Q: The target is a DUF982 domain-containing protein from Mesorhizobium, with this sequence: MRTGHFRKPIVIQPGRIDRDRVVVSVSDAAEVLLRDWPKPTSERRLAAIRACLAVMRGEKPPRVARQAFIVAAKDARILLGDQI

The starting minibinder is: NRRRRIRRFVRRLLRKFRGILKDFVRNLVRQHPNGSEEIERILLAKVDRVLDEHEDFLIRLMESGESEEEIEIELEAIALLVKREVRDELESQ

In silico complex, binder last:
């Protein structure tokens, strides 16, 4: 999906015993937010979902979703890093 | 009473999106060179499975304070992901 790719990948560990997940697109981010999120009722999660939707609708550039996802992942304490 | 209203709303919204997604599958399969009755059945079942898997989660989110609008946002995102998954699976045939 051309419009949904991130410049730099994001690496998360959704659960303590789960394998690391590499997030490279808005679709990857949305999937994690909707299926595997450790704090499902958080405002930061919902904000990230809203950002992903805006990007998937063509209303915002992918970096908006990338940043919102990083904020949500930090809030949920699952962010390992944004590697090149 | 409130819990019954929440369940009723979520189930009604799921029925709406289920219809939308099944129509999407039928139209996509009909137009695609890889389409078949077998593949259509598999993809329609995928729509049902994914939406059924989210029902309890959405109910709990609304009971925890998410508004009707916020639940719609959740389902809109789920629907876009399902459309992507359906398209990718059909292309891989």
């Amino acid at each position: 999906m051309r419009t949904g790719h991130f410049r730099k990948p994001i690496v998360i560990q959704p659960g303590r015993i789960d394998r690391d997940r590499v997030v490279v697109s808005v679709s990857d981010a949305a999937e994690v937010l909707l299926r595997d999120w450790p704090k499902p009722t958080s405002e930061r999660r919902l904000a990230a979902i809203r950002a992903c939707l805006a990007v998937m609708r063509g209303e915002k550039p992918p970096r908006v979703a990338r940043q919102a996802f990083i904020v949500a992942a930090k809030d949920a304490r699952i962010l390992l890093g944004d590697q090149i | 009473n409130r819990r019954r209203r929440i369940r009723r709303f979520v189930r009604r919204l799921l029925r709406k999106f289920r219809g939308i997604l099944k129509d999407f599958v039928r139209n996509l399969v009909r137009q695609h060179p890889n389409g078949s009755e077998e593949i259509e059945r598999i993809l329609l079942a995928k729509v049902d499975r994914v939406l059924d898997e989210h029902e309890d989660f959405l109910i709990r989110l609304m009971e925890s304070g998410e508004s009707e609008e916020e639940i719609e946002i959740e389902l809109e995102a789920i629907a876009l992901l399902v459309k992507r998954e359906v398209r990718d699976e059909l292309e891989s045939q």

A: None of the binders here has been made or assayed, so every structure and binding effect is a prediction.

Q: In the binder's third helix, Glu74 forms a salt bridge with target Arg45, while Glu76 pairs with target Arg57 and rests against Leu53. Tell me what E74V/E76R does to affinity for the target.

A: It lowers predicted affinity sharply, and the binder adopts a different pose. Val74 now meets target Met56, while Arg76 lies against target Leu34, close to the like charge of Arg35. Removing acids that face arginines plausibly undermines the original pose, though neither mutation can be blamed alone. The starting design remains the parent.

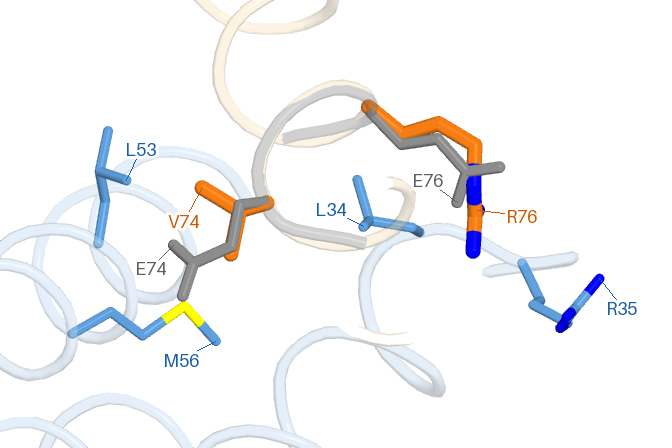
E74V/E76R with the old binder laid onto the new pose, showing old side chains in gray, new ones in orange, and target Leu34, Arg35, Leu53 and Met56 in blue. The close-ups each come from a single predicted structure, whose polar contacts are dashed; some don't hold up in repeat predictions, and the text doesn't count them.

Q: Binder Leu80, also in helix 3, touches target Leu53 and Met56. So if I introduce L80A, does binding go down?

A: No, it is predicted to go up. Ala80 keeps the contact with Met56 and gives up Leu53. The contacts alone don't explain the gain, but leucine's branched shape may fit awkwardly against this target helix. L80A is carried forward.

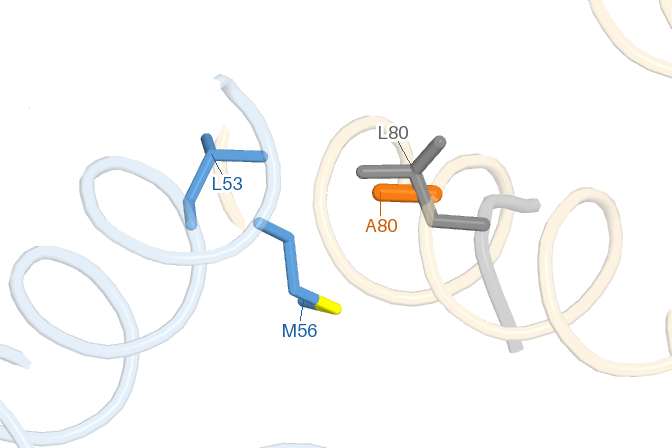
L80A beside target Leu53 and Met56.

Q: Binder Phe57, in helix 2, lies against target Pro40 and Arg45, and binder Glu74 pairs with that same arginine. What consequence does F57R/E74N have for binding?

A: Modelled binding becomes stronger. Asn74 hydrogen-bonds to target Arg45 and touches Leu34. Binder Arg57 lies along target Arg35 despite their like charges. Elsewhere on the binder, Glu53 gains a salt bridge to Arg35, and His54 settles against Leu34 and Arg35. This broader engagement may explain the gain, but the credit belongs to the pair of mutations. Both join L80A in the parent.

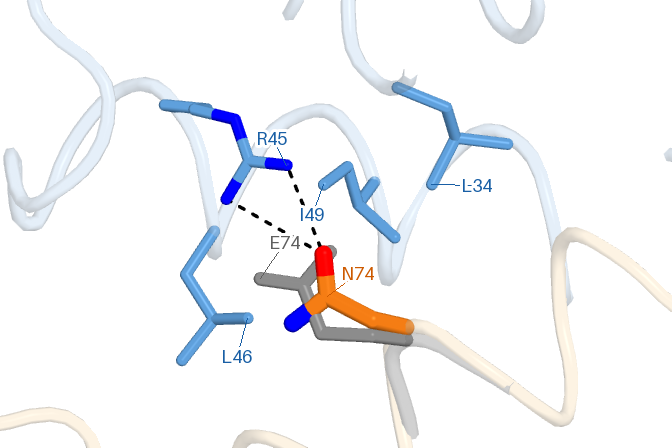
E74N among target Leu34, Arg45, Leu46 and Ile49.

Q: Binder Glu76 still touches target Leu53 and bridges to target Arg57. Is E76D expected to increase affinity?

A: No; little change is expected. The shorter Asp76 stays against Leu53 but loses the salt bridge, which suggests that this ion pair contributes little overall. The parent keeps Glu76.

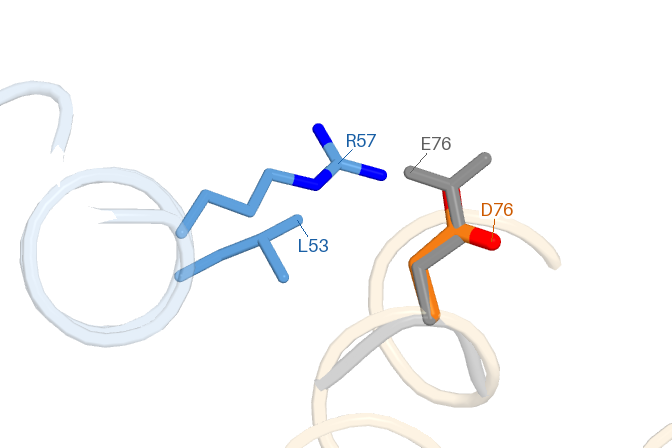
E76D with target Leu53 and Arg57.

Q: Binder Ala80 sits against target Met56. Tell me what A80G does to affinity.

A: It leaves predicted affinity about the same. Gly80 only grazes Met56, and binder Leu81 loses its own contact with that methionine. Glycine also tends to destabilize helices, yet no clear cost appears, so close packing here seems dispensable. Ala80 stays.

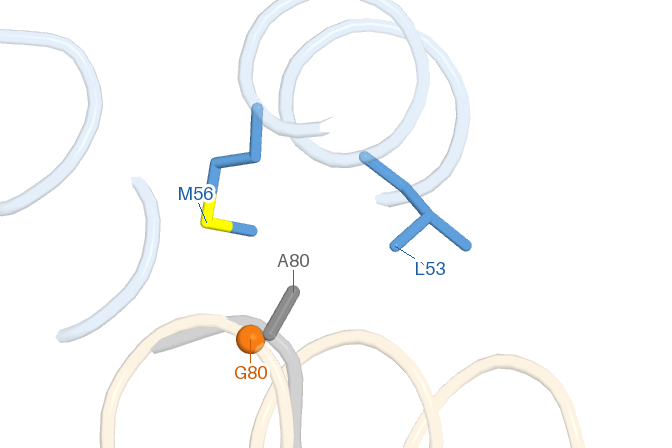
A80G near target Leu53 and Met56.

Q: Back to binder Glu76, with its contact to target Leu53 and its salt bridge to target Arg57. If I introduce E76Q, does binding go down?

A: No, it holds steady in the prediction. Gln76 still leans on Leu53 and makes a hydrogen bond to the arginine in place of the salt bridge. A negative charge appears unnecessary at this position. The parent is unchanged.

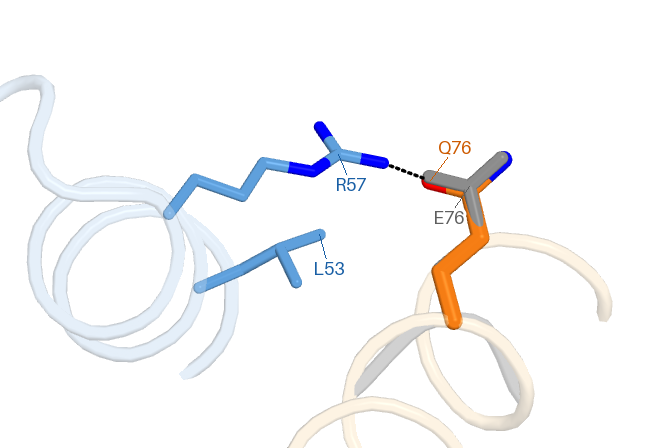
E76Q alongside target Leu53 and Arg57.

Q: Binder Glu85, in helix 3, sits near another negative charge, target Glu31. What consequence does E85K have for binding?

A: Essentially none; computed binding is unchanged. Lys85 does turn the like-charge pairing into a salt bridge with Glu31. Water may screen these charges enough that neither the repulsion nor the attraction matters much. The mutation is not kept.

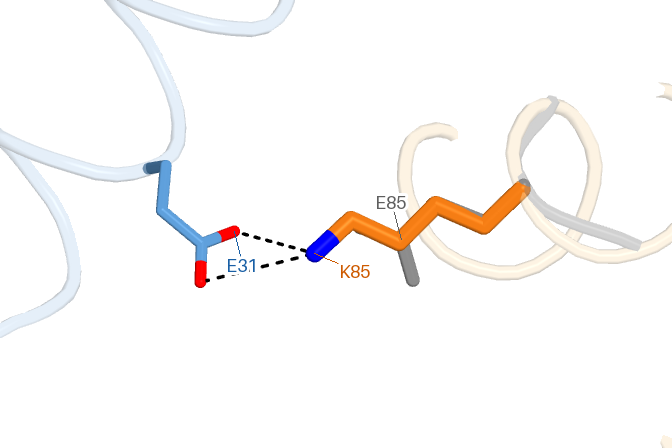
E85K with target Glu31.

Q: Binder Glu69, early in helix 3, only brushes target Arg50. Is E69Y expected to increase affinity?

A: No; no real change is expected. A tyrosine ring can stack against arginine, but Tyr69 makes just as marginal a contact with Arg50. The position is probably too peripheral to use that chemistry, and the parent keeps Glu69.

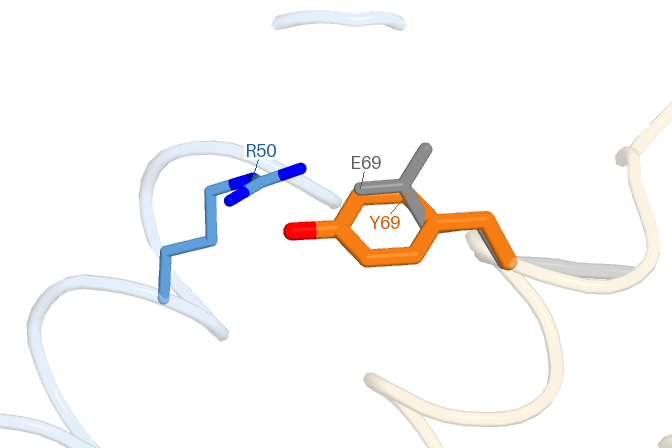
E69Y with target Arg50.

Q: Binder Asp88, near the other end of helix 3, has no lasting contact with the target. Tell me what D88T does to affinity.

A: It leaves modelled affinity where it is. Thr88 finds no consistent partner either, so removing the charge presumably changes little that the target can sense. Asp88 remains.

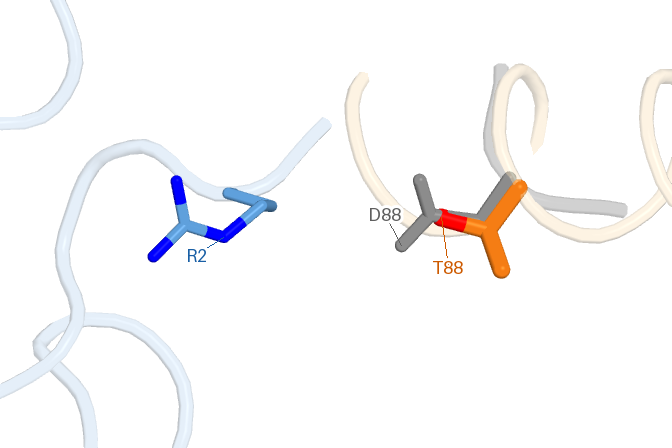
D88T with target Arg2.

Q: The parent still has Ala80 touching target Met56. So if I introduce A80E, does binding go down?

A: No, predicted binding holds steady. Glu80 reaches target Leu53, Met56 and Arg57, while binder Ala77 loses touch with target Leu34. Since glycine, alanine and glutamate fare alike, small size alone is unlikely to explain the earlier benefit of replacing leucine. A flexible glutamate may fit where leucine's shape does not. The parent retains alanine.

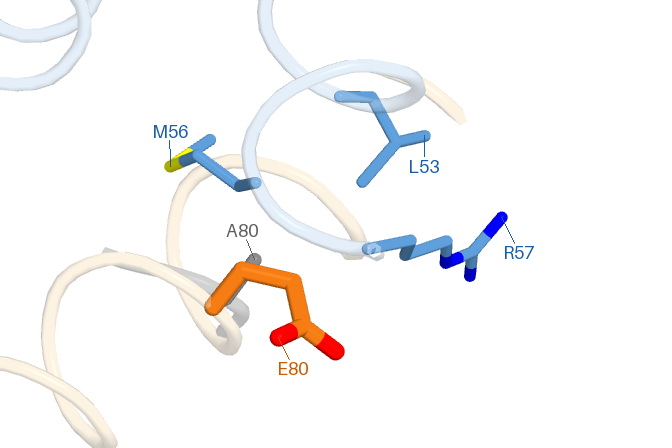
A80E beside target Leu53, Met56 and Arg57.

Q: Binder Arg84, in helix 3, hydrogen-bonds to target Ser27 and the backbone of Thr3, and rests on Met56. Binder Glu76 engages target Leu53 and Arg57. What consequence does E76Q/R84V have for binding?

A: None of note is predicted. Val84 loses the hydrogen bonds and merely skims Ser27 and Met56, while Gln76 keeps only the Leu53 contact. The lost polar interactions may be worth little more than the bonds these groups can make with water. Neither mutation is adopted.

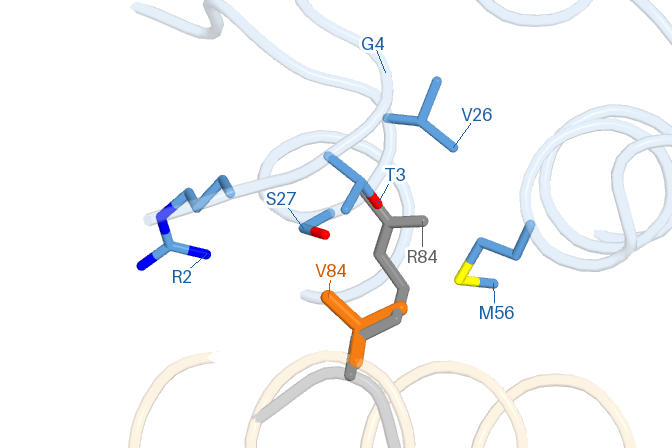
R84V, from E76Q/R84V, with target Arg2, Thr3, Gly4, Val26, Ser27 and Met56.

Q: Binder Arg57 lies along target Arg35, and binder Leu81 nestles against target Ser27, Glu31 and Met56. Is R57S/L81F expected to increase affinity?

A: No; a decrease is expected. Ser57 loses Arg35 and hardly reaches target Leu34, while Phe81 keeps Ser27 and Glu31 but loses Met56. The rigid ring may fit poorly in leucine's place, or serine may offer too little surface or helix support. This step cannot separate those possibilities, and the parent stands.

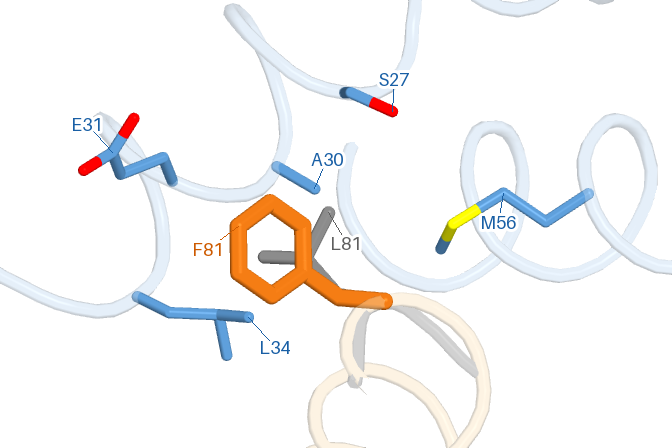
L81F among target Ser27, Ala30, Glu31, Leu34 and Met56.

Q: Take binder Arg57 again, against target Arg35, together with binder Glu76, against target Leu53 and Arg57. If I introduce R57Q/E76Q, does binding go down?

A: No, computed binding stays level. Gln57 gives up Arg35 for a faint contact with target Leu34, and Gln76 touches Leu53 and hydrogen-bonds to target Arg57. The binder therefore seems not to need arginine at position 57. That casts suspicion on Phe81 in the previous step, although serine and glutamine need not behave alike. The parent stays as it is.

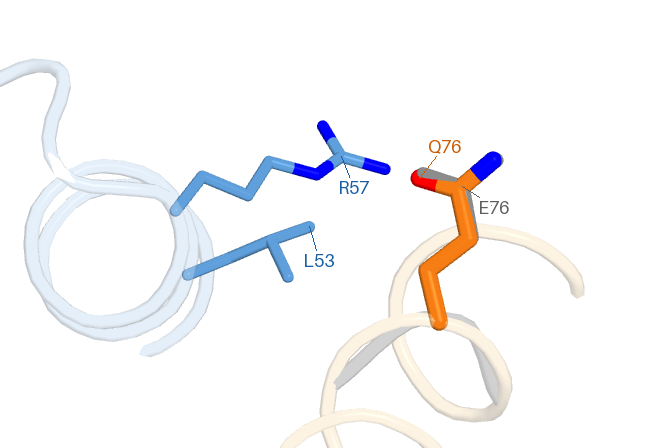
E76Q, from R57Q/E76Q, with target Leu53 and Arg57.

Q: Binder Arg84 has its hydrogen bonds to target Thr3 and Ser27 and its contact with Met56. Tell me what R84K does to affinity.

A: It leaves predicted affinity essentially unchanged. Lys84 keeps the positive charge and touches Ser27, but the hydrogen bonds and the Met56 contact disappear. Arginine's capacity to bridge several partners apparently adds little here. Lysine is not carried forward.

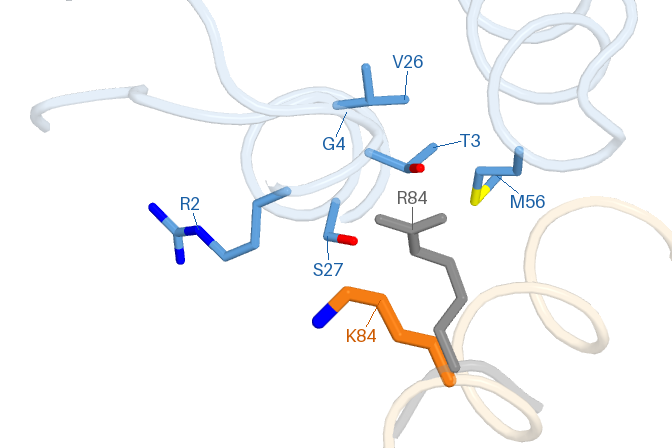
R84K with target Arg2, Thr3, Gly4, Val26, Ser27 and Met56.

Q: And if I introduce R84V alone, replacing that same link to target Thr3, Ser27 and Met56, does binding go down?

A: No, it is modelled as holding steady. Val84 makes only glancing contact with Ser27. In agreement with the earlier double mutation, neither length nor charge seems required at this position. The parent keeps Arg84.

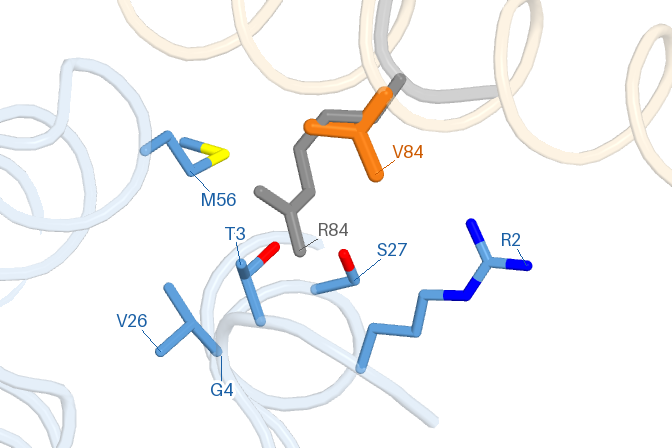
R84V with target Arg2, Thr3, Gly4, Val26, Ser27 and Met56.

Q: Binder Arg60, in helix 2, has no persistent target contact, while Glu70, in helix 3, leans on target Leu46. What consequence does R60S/E70D have for binding?

A: Practically none, according to the prediction. Ser60 also stays clear of the target. Asp70 retains Leu46 and adds a salt bridge to target Arg50, whose attraction may be offset by the cost of shedding water. Neither mutation is kept.

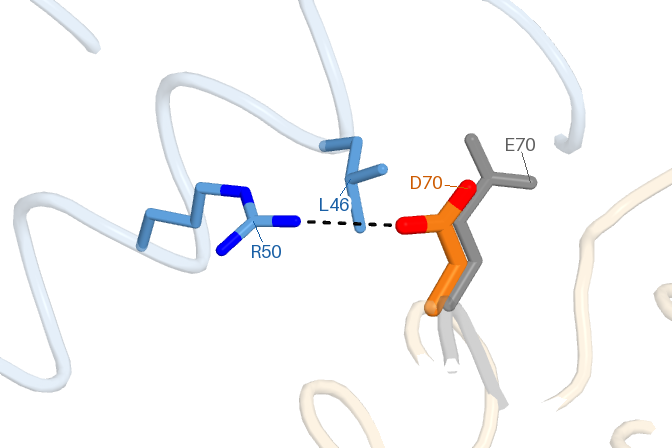
E70D beside target Leu46 and Arg50.

Q: Binder Leu61, in helix 2, touches Pro40 in a target loop, as well as target Arg45. Is L61I expected to increase affinity?

A: No; it is expected to stay about the same. Ile61 keeps Pro40 and loses Arg45. A similarly sized hydrophobic side chain against the proline may be sufficient. Leu61 stays.

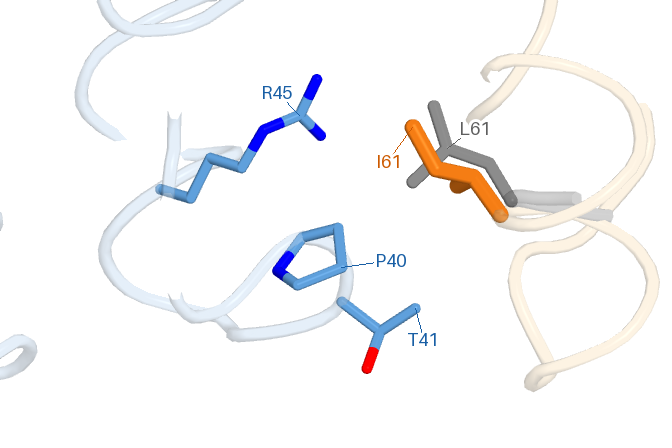
L61I with target Pro40, Thr41 and Arg45.

Q: Which design comes out best overall?

A: The one carrying F57R/E74N/L80A, which has a confidently modelled interface and is predicted to bind far better than the start. Its sequence is: NRRRRIRRFVRRLLRKFRGILKDFVRNLVRQHPNGSEEIERILLAKVDRVLDEHEDRLIRLMESGESEEEIEINLEAIAALVKREVRDELESQ

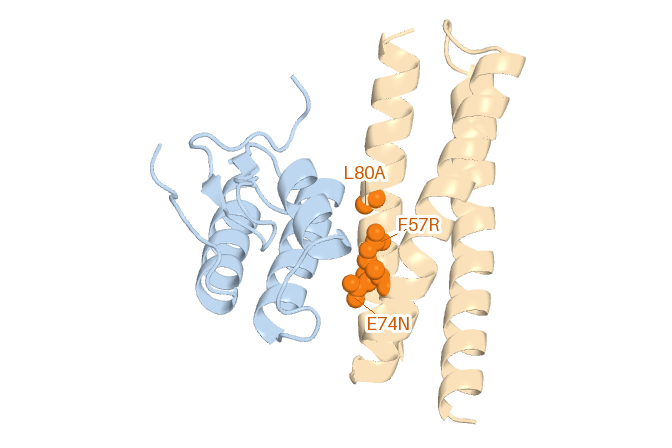
The whole final complex, with the target in pale blue, the binder in pale orange, and the side chains changed by F57R/E74N/L80A as orange spheres.

Q: What does this target want from a binder?

A: The predictions favor a helix that covers the target's hydrophobic residues and offers polar partners to the surrounding arginines. In binder helix 3, Ile73 meets target Leu46 and Arg50, Ala77 and Ile78 cover Leu34, and Leu81 lies against Ser27, Glu31 and Met56. Nonpolar side chains look appropriate there, though positions 73, 77 and 78 are never varied. At position 80, alanine is favored over leucine, with glycine and glutamate doing about as well as alanine.

The predictions also favor binder Asn74, facing target Arg45, together with arginine in place of binder Phe57, where glutamine is tolerated too. That combination brings binder Glu53 and His54 onto target Arg35. Nearby, binder Glu66 pairs with Arg45, and either leucine or isoleucine at 61 covers Pro40.

The combinations to avoid are E74V/E76R, which carries a large predicted penalty, and R57S/L81F, which carries a clear one. Binder positions 69, 70, 84, 85 and 88 accept the substitutions tried, and 76 accepts aspartate or glutamine. Adding a salt bridge at 70 or 85 brings no computed gain, so the predictions seem to favor a good overall fit of the two helices above extra charge pairs.